# Substitutions in a minibinder against a Phaseoleae C2 domain-containing protein

The target was a C2 domain-containing protein from Phaseoleae, possibly a single domain of it.

Target sequence: MPNLEFTLLSAEGLHLRGKPANKDVFVVVRADSIASHTTATATGSNGSLSWNEAFMVEVGPHARCVTIEVKCRTGAGERDVGVARIALSDFLGGSGPDLQVMCYRLRDWDGRENGIVNFSVRMVSPTPSPPQATADENDCESSLG

Starting binder: GKLVLQLLDKDGKVLGSREIDLSKVKINEKSRYVIRDNDDTVLGNLTVLLKPDSDSDSIDRIKVVFNLLSDKSLNLTKGDDDINAIRLVMKD

Structure prediction before any mutation:
């Protein structure tokens, strides 16, 4: 299975309840329902924030996409800001040694656009591959729909 | 809108910047741009691909592949390299 060196760079244009989402914003990245990475919180201005946080993402044998959930911590707990789903095919057919920077539209729970999230991906040496791992954009598009 | 890509050092200083007018970028077709430093020296190439939402005419995702062409080093997680951060800004 391929391992991904994933760097969560930044987000911009984020709004929560009609106002820029500027405080205590964090991101949860996962390739399946069990494994995830949660960034540190960030604070920014005018709905723009940076994390620049790198981590490894293991792509399980049945994973089809990576899900990026942007959330903010509030006095009442957490609030969902937006979600993006990245088909694994978006970066598996690309330039392996080059840095791939992705800019994905975030969408809220109503499917409405709410800013963008920026990240980079680099493929790294996989563990011994299982014989039936697949990454296909068709399989990914409905995972959180 | 416009996409501005900036390459930054560990102190947040902009080493190079490129603005791309997305209204002039063909959808579903790779477009290549040069990003230069403050001395007008090539830092690298940007290959941009716009993908629309299947259910609307809005752009759903933008893929930008940065190919480093200078002898500068790049590491987005460690502070000992020449290029330590990338910033993407969408403008109206």
């Amino acid at each position: 299975m391929p391992n991904l060196e994933f760097t969560l760079l930044s987000a911009e244009g984020l709004h929560l309840r009609g106002k820029p989402a500027n405080k205590d914003v964090f991101v949860v990245v996962r390739a399946d329902s069990i494994a995830s990475h949660t960034t540190a919180t960030a604070t920014g201005s005018n709905g723009s924030l940076s994390w620049n946080e790198a981590f490894m993402v293991e792509v399980g044998p049945h994973a089809r996409c990576v899900t990026i959930e942007v959330k903010c911590r509030t006095g009442a707990g957490e609030r969902d800001v937006g979600v993006a789903r990245i088909a694994l095919s978006d970066f598996l057919g690309g330039s392996g040694p080059d840095l791939q920077v992705m800019c994905y539209r975030l969408r809220d729970w109503d499917g409405r656009e709410n800013g963008i999230v920026n990240f980079s991906v680099r493929m790294v040496s996989p563990t011994p591959s299982p014989p039936q791992a697949t990454a296909d954009e068709n399989d990914c598009e409905s995972s959180l729909g | 809108g416009k996409l501005v890509l900036q390459l930054l050092d560990k102190d947040g200083k902009v080493l190079g910047s490129r603005e791309i007018d997305l209204s002039k970028v063909k959808i579903n077709e790779k477009s290549r741009y040069v990003i230069r430093d403050n001395d007008d020296t090539v830092l690298g190439n940007l290959t941009v691909l716009l993908k629309p939402d299947s259910d609307s005419d809005s752009i759903d995702r933008i893929k930008v592949v940065f190919n480093l062409l200078s002898d500068k080093s790049l590491n987005l997680t460690k502070g000992d390299d020449d290029i330590n951060a990338i910033r993407l800004v969408m403008k109206d």

All structures and outcomes described here were predicted by a model, and none was measured in an experiment.

## I83->P

The starting binder was the first template, the design on which variants were built and against which they were judged. Proline replaced its I83, a strand 7 residue with no lasting target contact. The variant was predicted to bind worse, and the model could not place it reliably. Proline lacks a backbone NH and restricts the chain, so it may have distorted the strand. I83 stayed.

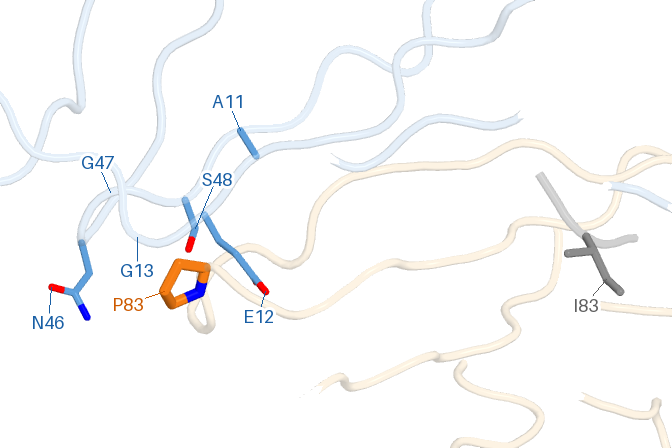
I83->P overlaid on the template's pose near target A11, E12 and G13, with the old side chain gray, the new one orange and target residues blue. Throughout, dashed lines are the polar contacts of just the one model drawn; the text counts only contacts that most of the models share.

## F66->Y

This substitution added a hydroxyl to binder F66 in strand 5, whose backbone hydrogen-bonded to that of target L99. Predicted affinity was far lower, and the template was unchanged. No dependable pose emerged to show why. Tyrosine can make the same backbone bond, so the hydroxyl may have lacked room or a polar partner.

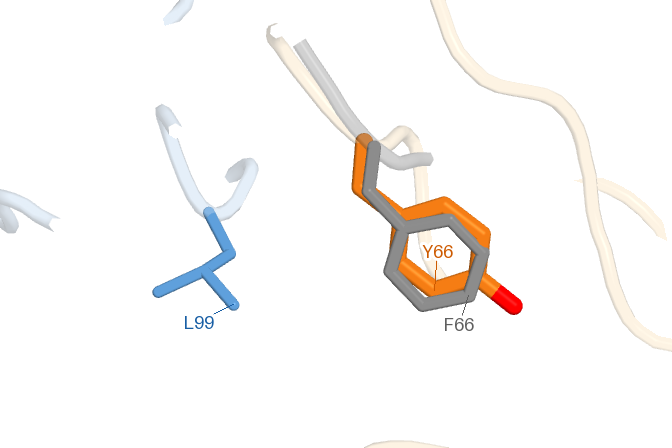
F66->Y overlaid on the template's pose beside target L99.

## R61->K and I62->G

Two neighbors in strand 5 changed together. Binder R61 had formed a salt bridge with target D90 and rested against Y104, while binder I62 had met target C103 through both backbone pairing and packing. By the model, the variant was less likely to bind, and it was dropped. Its placement was uncertain. Lysine lacks arginine's flat guanidinium group, and glycine removes a side chain and loosens a strand, so either could have been responsible.

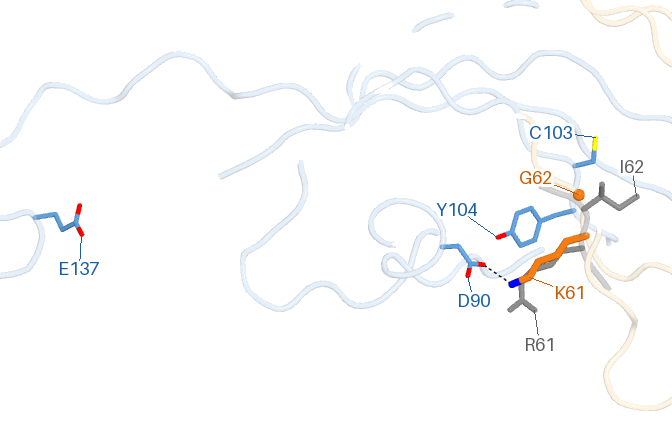
R61->K and I62->G with target D90, C103 and Y104.

## I62->V and F66->V

Valine replaced binder I62 and F66, which had paired with the backbones of target C103 and L99, respectively. This variant was predicted to bind more weakly and was set aside. Both backbone bonds survived, but V62 no longer packed against C103. Valine suits strands well, so the cost probably came from reduced nonpolar bulk at one or both positions.

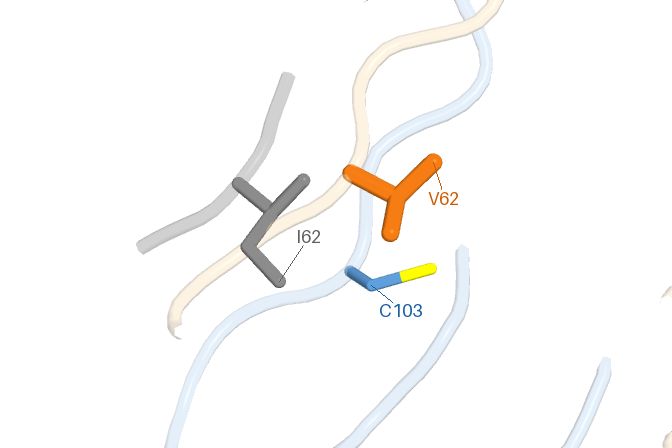
I62->V beside target C103.

## S73->K and M90->H

Binder S73, in strand 6, had no regular partner on the target, and M90, in strand 7, lay against target E12. With lysine and histidine in their places, the design was predicted to bind better and became the template.

K73 also stayed out of the interface. H90 hydrogen-bonded to target E12 and N118 and packed against E12, C103 and I116. An imidazole ring offers both polar nitrogens and a flat face, which plausibly suited this mixed patch, although neither substitution was tested alone. Elsewhere, binder D53 now sat near the similarly charged target E113.

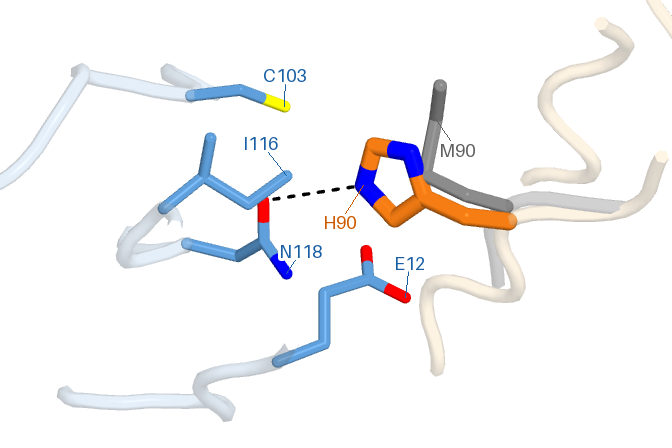
M90->H among target E12, C103, I116 and N118, with the previous binder overlaid on the new pose.

## I83->P and L88->P

Prolines went into strand 7 at binder I83, which had no persistent target contact, and L88, which lay against target V101 and N118. The model rated this variant far less likely to bind, and it was discarded. It had no trustworthy pose. Two prolines could well have disrupted the strand carrying H90, though their shares of the loss could not be separated.

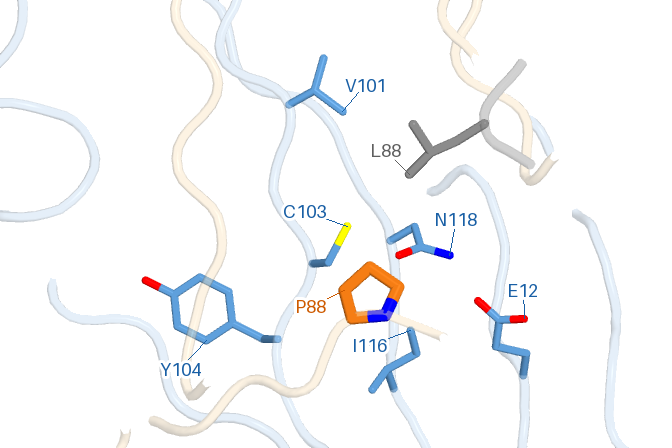
L88->P overlaid on the template's pose near target V101, C103, I116 and N118.

## I27->V and L88->P

Here binder L88, the partner of target V101 and N118, became proline alongside a valine at I27, a loop position outside the interface. Predicted affinity fell sharply, so the template stood.

The binder shifted on the target. V27 made no lasting contact, while P88 touched target C103 and N118, and binder I86 picked up V101. Binder L5, S58 and F66 lost their respective contacts with target V101, E113 and L99. Such scattered changes suggested that a distorted strand 7 had reseated the binder, but a role for V27 could not be excluded.

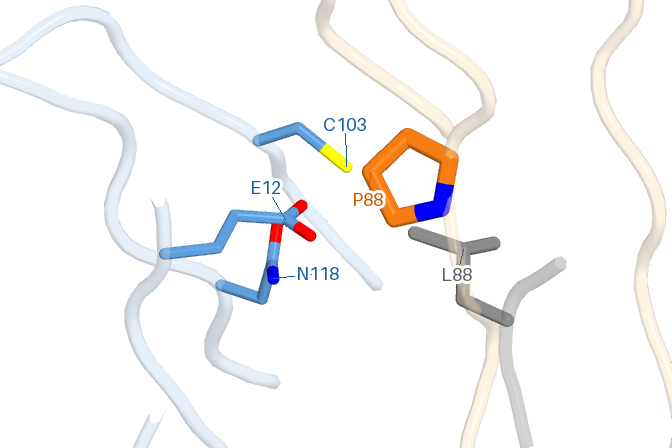
L88->P with target E12, C103 and N118, the template overlaid on the variant's pose.

## N75->S and L88->R

Serine replaced binder N75, which only grazed target E5 and R122 from strand 6, and arginine replaced L88 over target V101 and N118. The pair was predicted to bind far more weakly and was not kept. The model found no convincing arrangement for the complex. A long, charged side chain may have been hard to bury beside V101, although the serine could also have contributed.

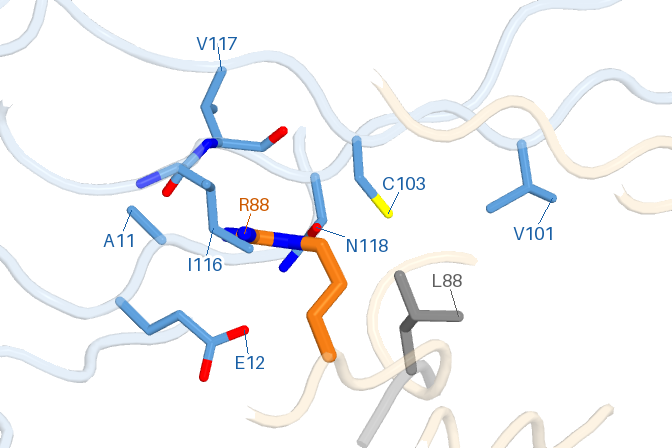
L88->R overlaid on the template's pose near target E12, V101, C103 and N118.

## L74->P and I86->Y

Binder L74, whose backbone hydrogen-bonded to target R122, became proline, and I86, then resting on target L99, became tyrosine. Binding was predicted to be much worse, and neither substitution went forward. With no reliable pose, the cause stayed open: proline may have bent strand 6, or the large phenol ring may have crowded the nonpolar patch around L99.

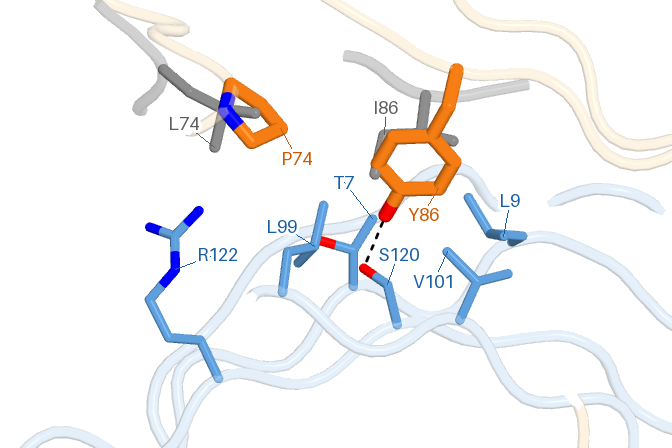
I86->Y and L74->P with target T7, L9, L99, V101, S120 and R122.

## D53->S and V64->L

Binder loop residue D53 had formed a salt bridge with target R107 while lying close to the acidic E113. Binder V64, in strand 5, had paired with the backbone of target V101. Changed to serine and leucine, they gave a design predicted to bind more tightly, which became the template.

S53 held R107 through a hydrogen bond without placing its own negative charge near E113. L64 kept the backbone bond and added packing against V101. Binder I86 also reached V101, whereas L5 lost its packing there and F66 its packing on target L99. Reduced repulsion, a closer fit at position 64, or both could have accounted for the gain.

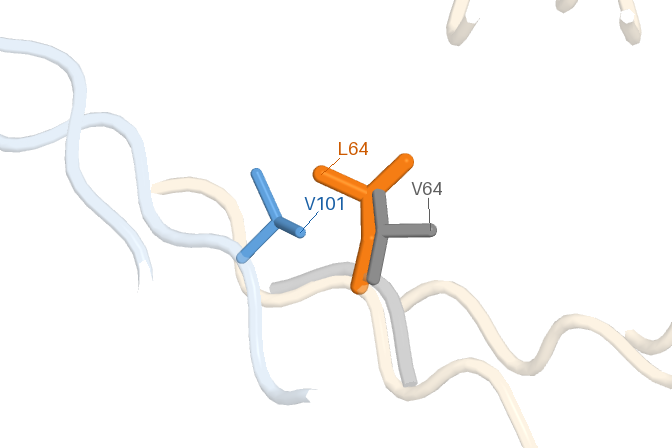
V64->L beside target V101.

## L68->Y

Tyrosine replaced binder L68, a strand 5 residue that did not consistently touch the target. By the model, this variant was much less likely to bind, and L68 was retained. Y68 found no stable target partner either, and binder L76 lost contact with target L99. The larger ring may have disturbed the binder's own packing, but the contacts did little to explain so large a loss.

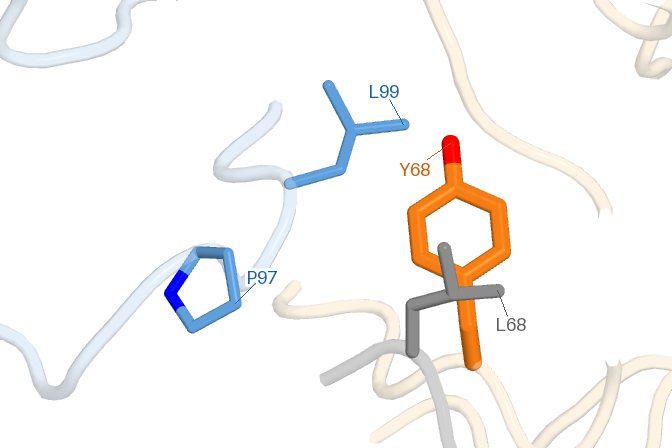
L68->Y near target P97 and L99.

## D60->E

This substitution lengthened binder D60, in strand 5, by one methylene. The aspartate had paired with the backbone of target R105 and formed a salt bridge with R107. Predicted affinity was higher, and the variant took over as the template. E60 preserved both interactions and also lay against R105. Its extra reach probably let it cover one arginine while still offering its charge to the other.

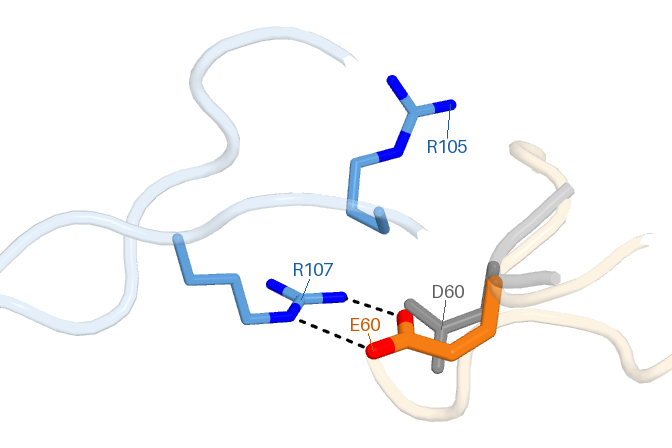
D60->E with target R105 and R107.

## S54->A and I83->P

Alanine replaced binder loop residue S54, and proline replaced I83 in strand 7. Neither old residue had a steady hold on the target. The variant was predicted to bind far worse and was dropped.

A54 remained out of contact, and P83 only brushed target E12. Binder R61 gained a hydrogen bond to target Y104, and F66 and L76 gained packing on target V101 and L9, respectively. However, binder L74 lost its packing on target L99, and T77 left E5 and A54. Every variant containing P83 had fared worse, including the single substitution, which made backbone strain the likelier cause.

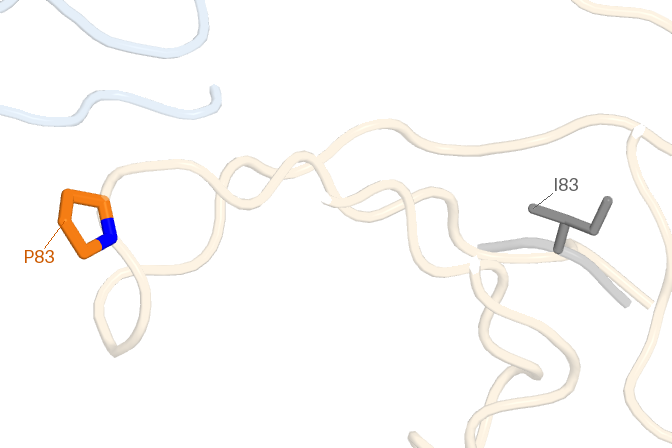
I83->P with the template overlaid on the variant's pose and no target residue near enough to draw.

## T77->V and L88->F

Binder T77, in a loop against target E5 and A54, became valine, while L88, on target V101 and N118, became phenylalanine. Much weaker binding was predicted, and the template remained as it was. The complex could not be modelled with confidence. Phenylalanine kept position 88 nonpolar but may have been too bulky, and the loss of threonine's hydroxyl may also have mattered.

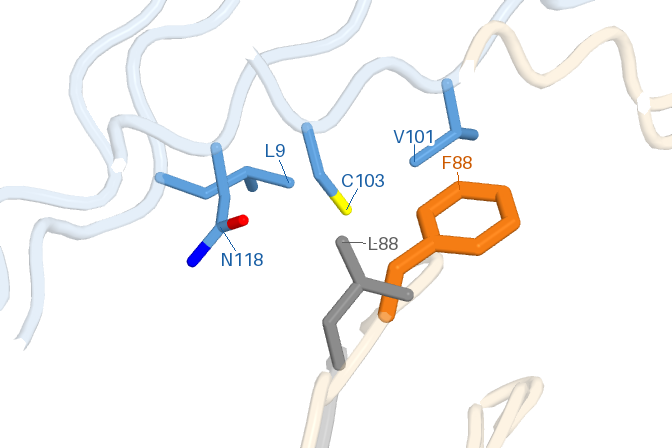
L88->F overlaid on the template's pose among target L9, V101, C103 and N118.

## L88->P

Proline was introduced on its own at binder L88, which still rested on target V101 and N118. This variant was predicted to bind worse, so leucine stayed.

P88 touched target L9 and C103 as well as V101 and N118. Farther off, binder L74 lost its backbone bond to target R122, L76 left L99, and T77 left E5. Broader local contact apparently did not make up for a backbone change that loosened strand 6 and the following loop from the target.

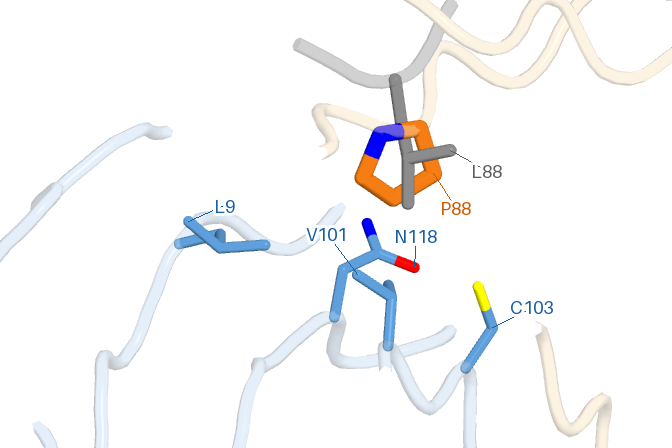
L88->P among target L9, V101, C103 and N118.

## K51->R and L68->Y

Arginine replaced binder K51 in strand 4, and tyrosine replaced L68. Neither had been in sustained contact with the target. Predicted affinity was lower, and the variant was not adopted.

R51 formed a salt bridge with target D90 and a hydrogen bond to Y104. Y68 again made no lasting contact, while binder L74 and L76 both left target L99 and L74 lost its bond to R122. L76 had also come away with L68->Y alone, which pointed to the tyrosine. The arginine may have softened the loss, but it was never tested separately and the two variants had different templates.

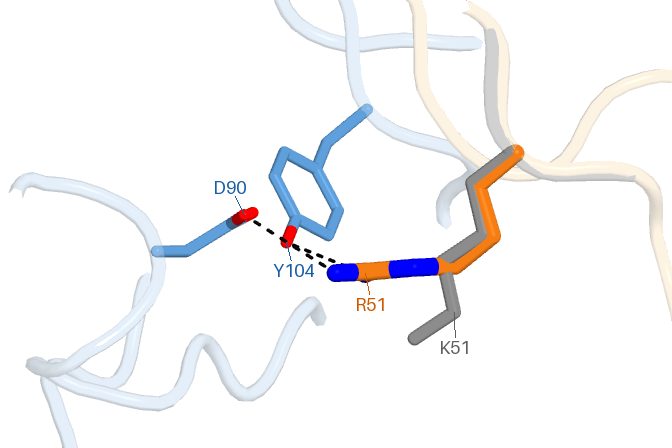
K51->R with target D90 and Y104.

## D53->S, D60->E, V64->L, S73->K and M90->H together

The best design carried these five substitutions. It was predicted to bind far better than the starting binder, and its interface was modelled with confidence.

Final binder: GKLVLQLLDKDGKVLGSREIDLSKVKINEKSRYVIRDNDDTVLGNLTVLLKPSSDSDSIERIKLVFNLLSDKKLNLTKGDDDINAIRLVHKD

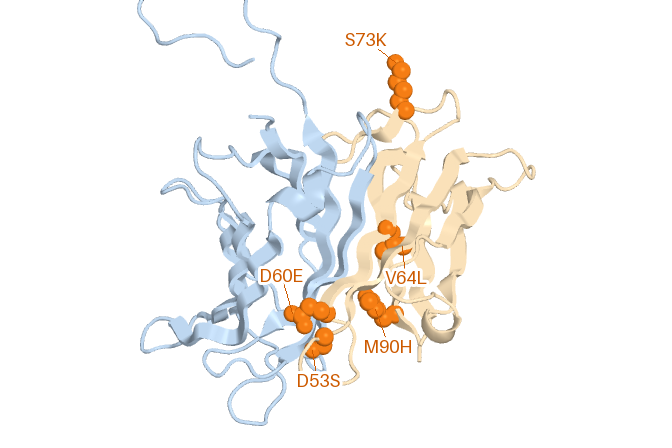
The whole final complex, with the target pale blue, the binder pale orange and side chains that differ from the start as orange spheres.

## What the predictions favored for this target

The predictions favored a binder strand paired along the target's own, with binder E60, I62, L64 and F66 bonded backbone to backbone with target R105, C103, V101 and L99. Side chains mattered too. Glutamate was preferred to aspartate at 60, the only gain traced to a single substitution, and leucine at 64 belonged to an improved pair. Variants that shrank I62, or changed F66 to valine or tyrosine, fared worse.

Around that strand, the favored design matched the target's charges. Basic binder R61 and K63 faced target D90, acidic E60 faced R107, and neutral S53 bonded to R107 where aspartate had lain near E113. Aliphatic binder L74, L76, I86 and L88 covered the nonpolar patch of target L9, L99 and V101, while binder H90 supplied both packing and hydrogen bonding around target E12, I116 and N118.

The predictions disfavored every variant with proline in a binder strand, at 74, 83 or 88, and those with glycine at 62 or arginine or phenylalanine at 88, though several of these were seen only in pairs. Positions without steady target contact were not necessarily free to change: I83->P and L68->Y each lowered predicted affinity alone, probably by disturbing the fold that supported the interface.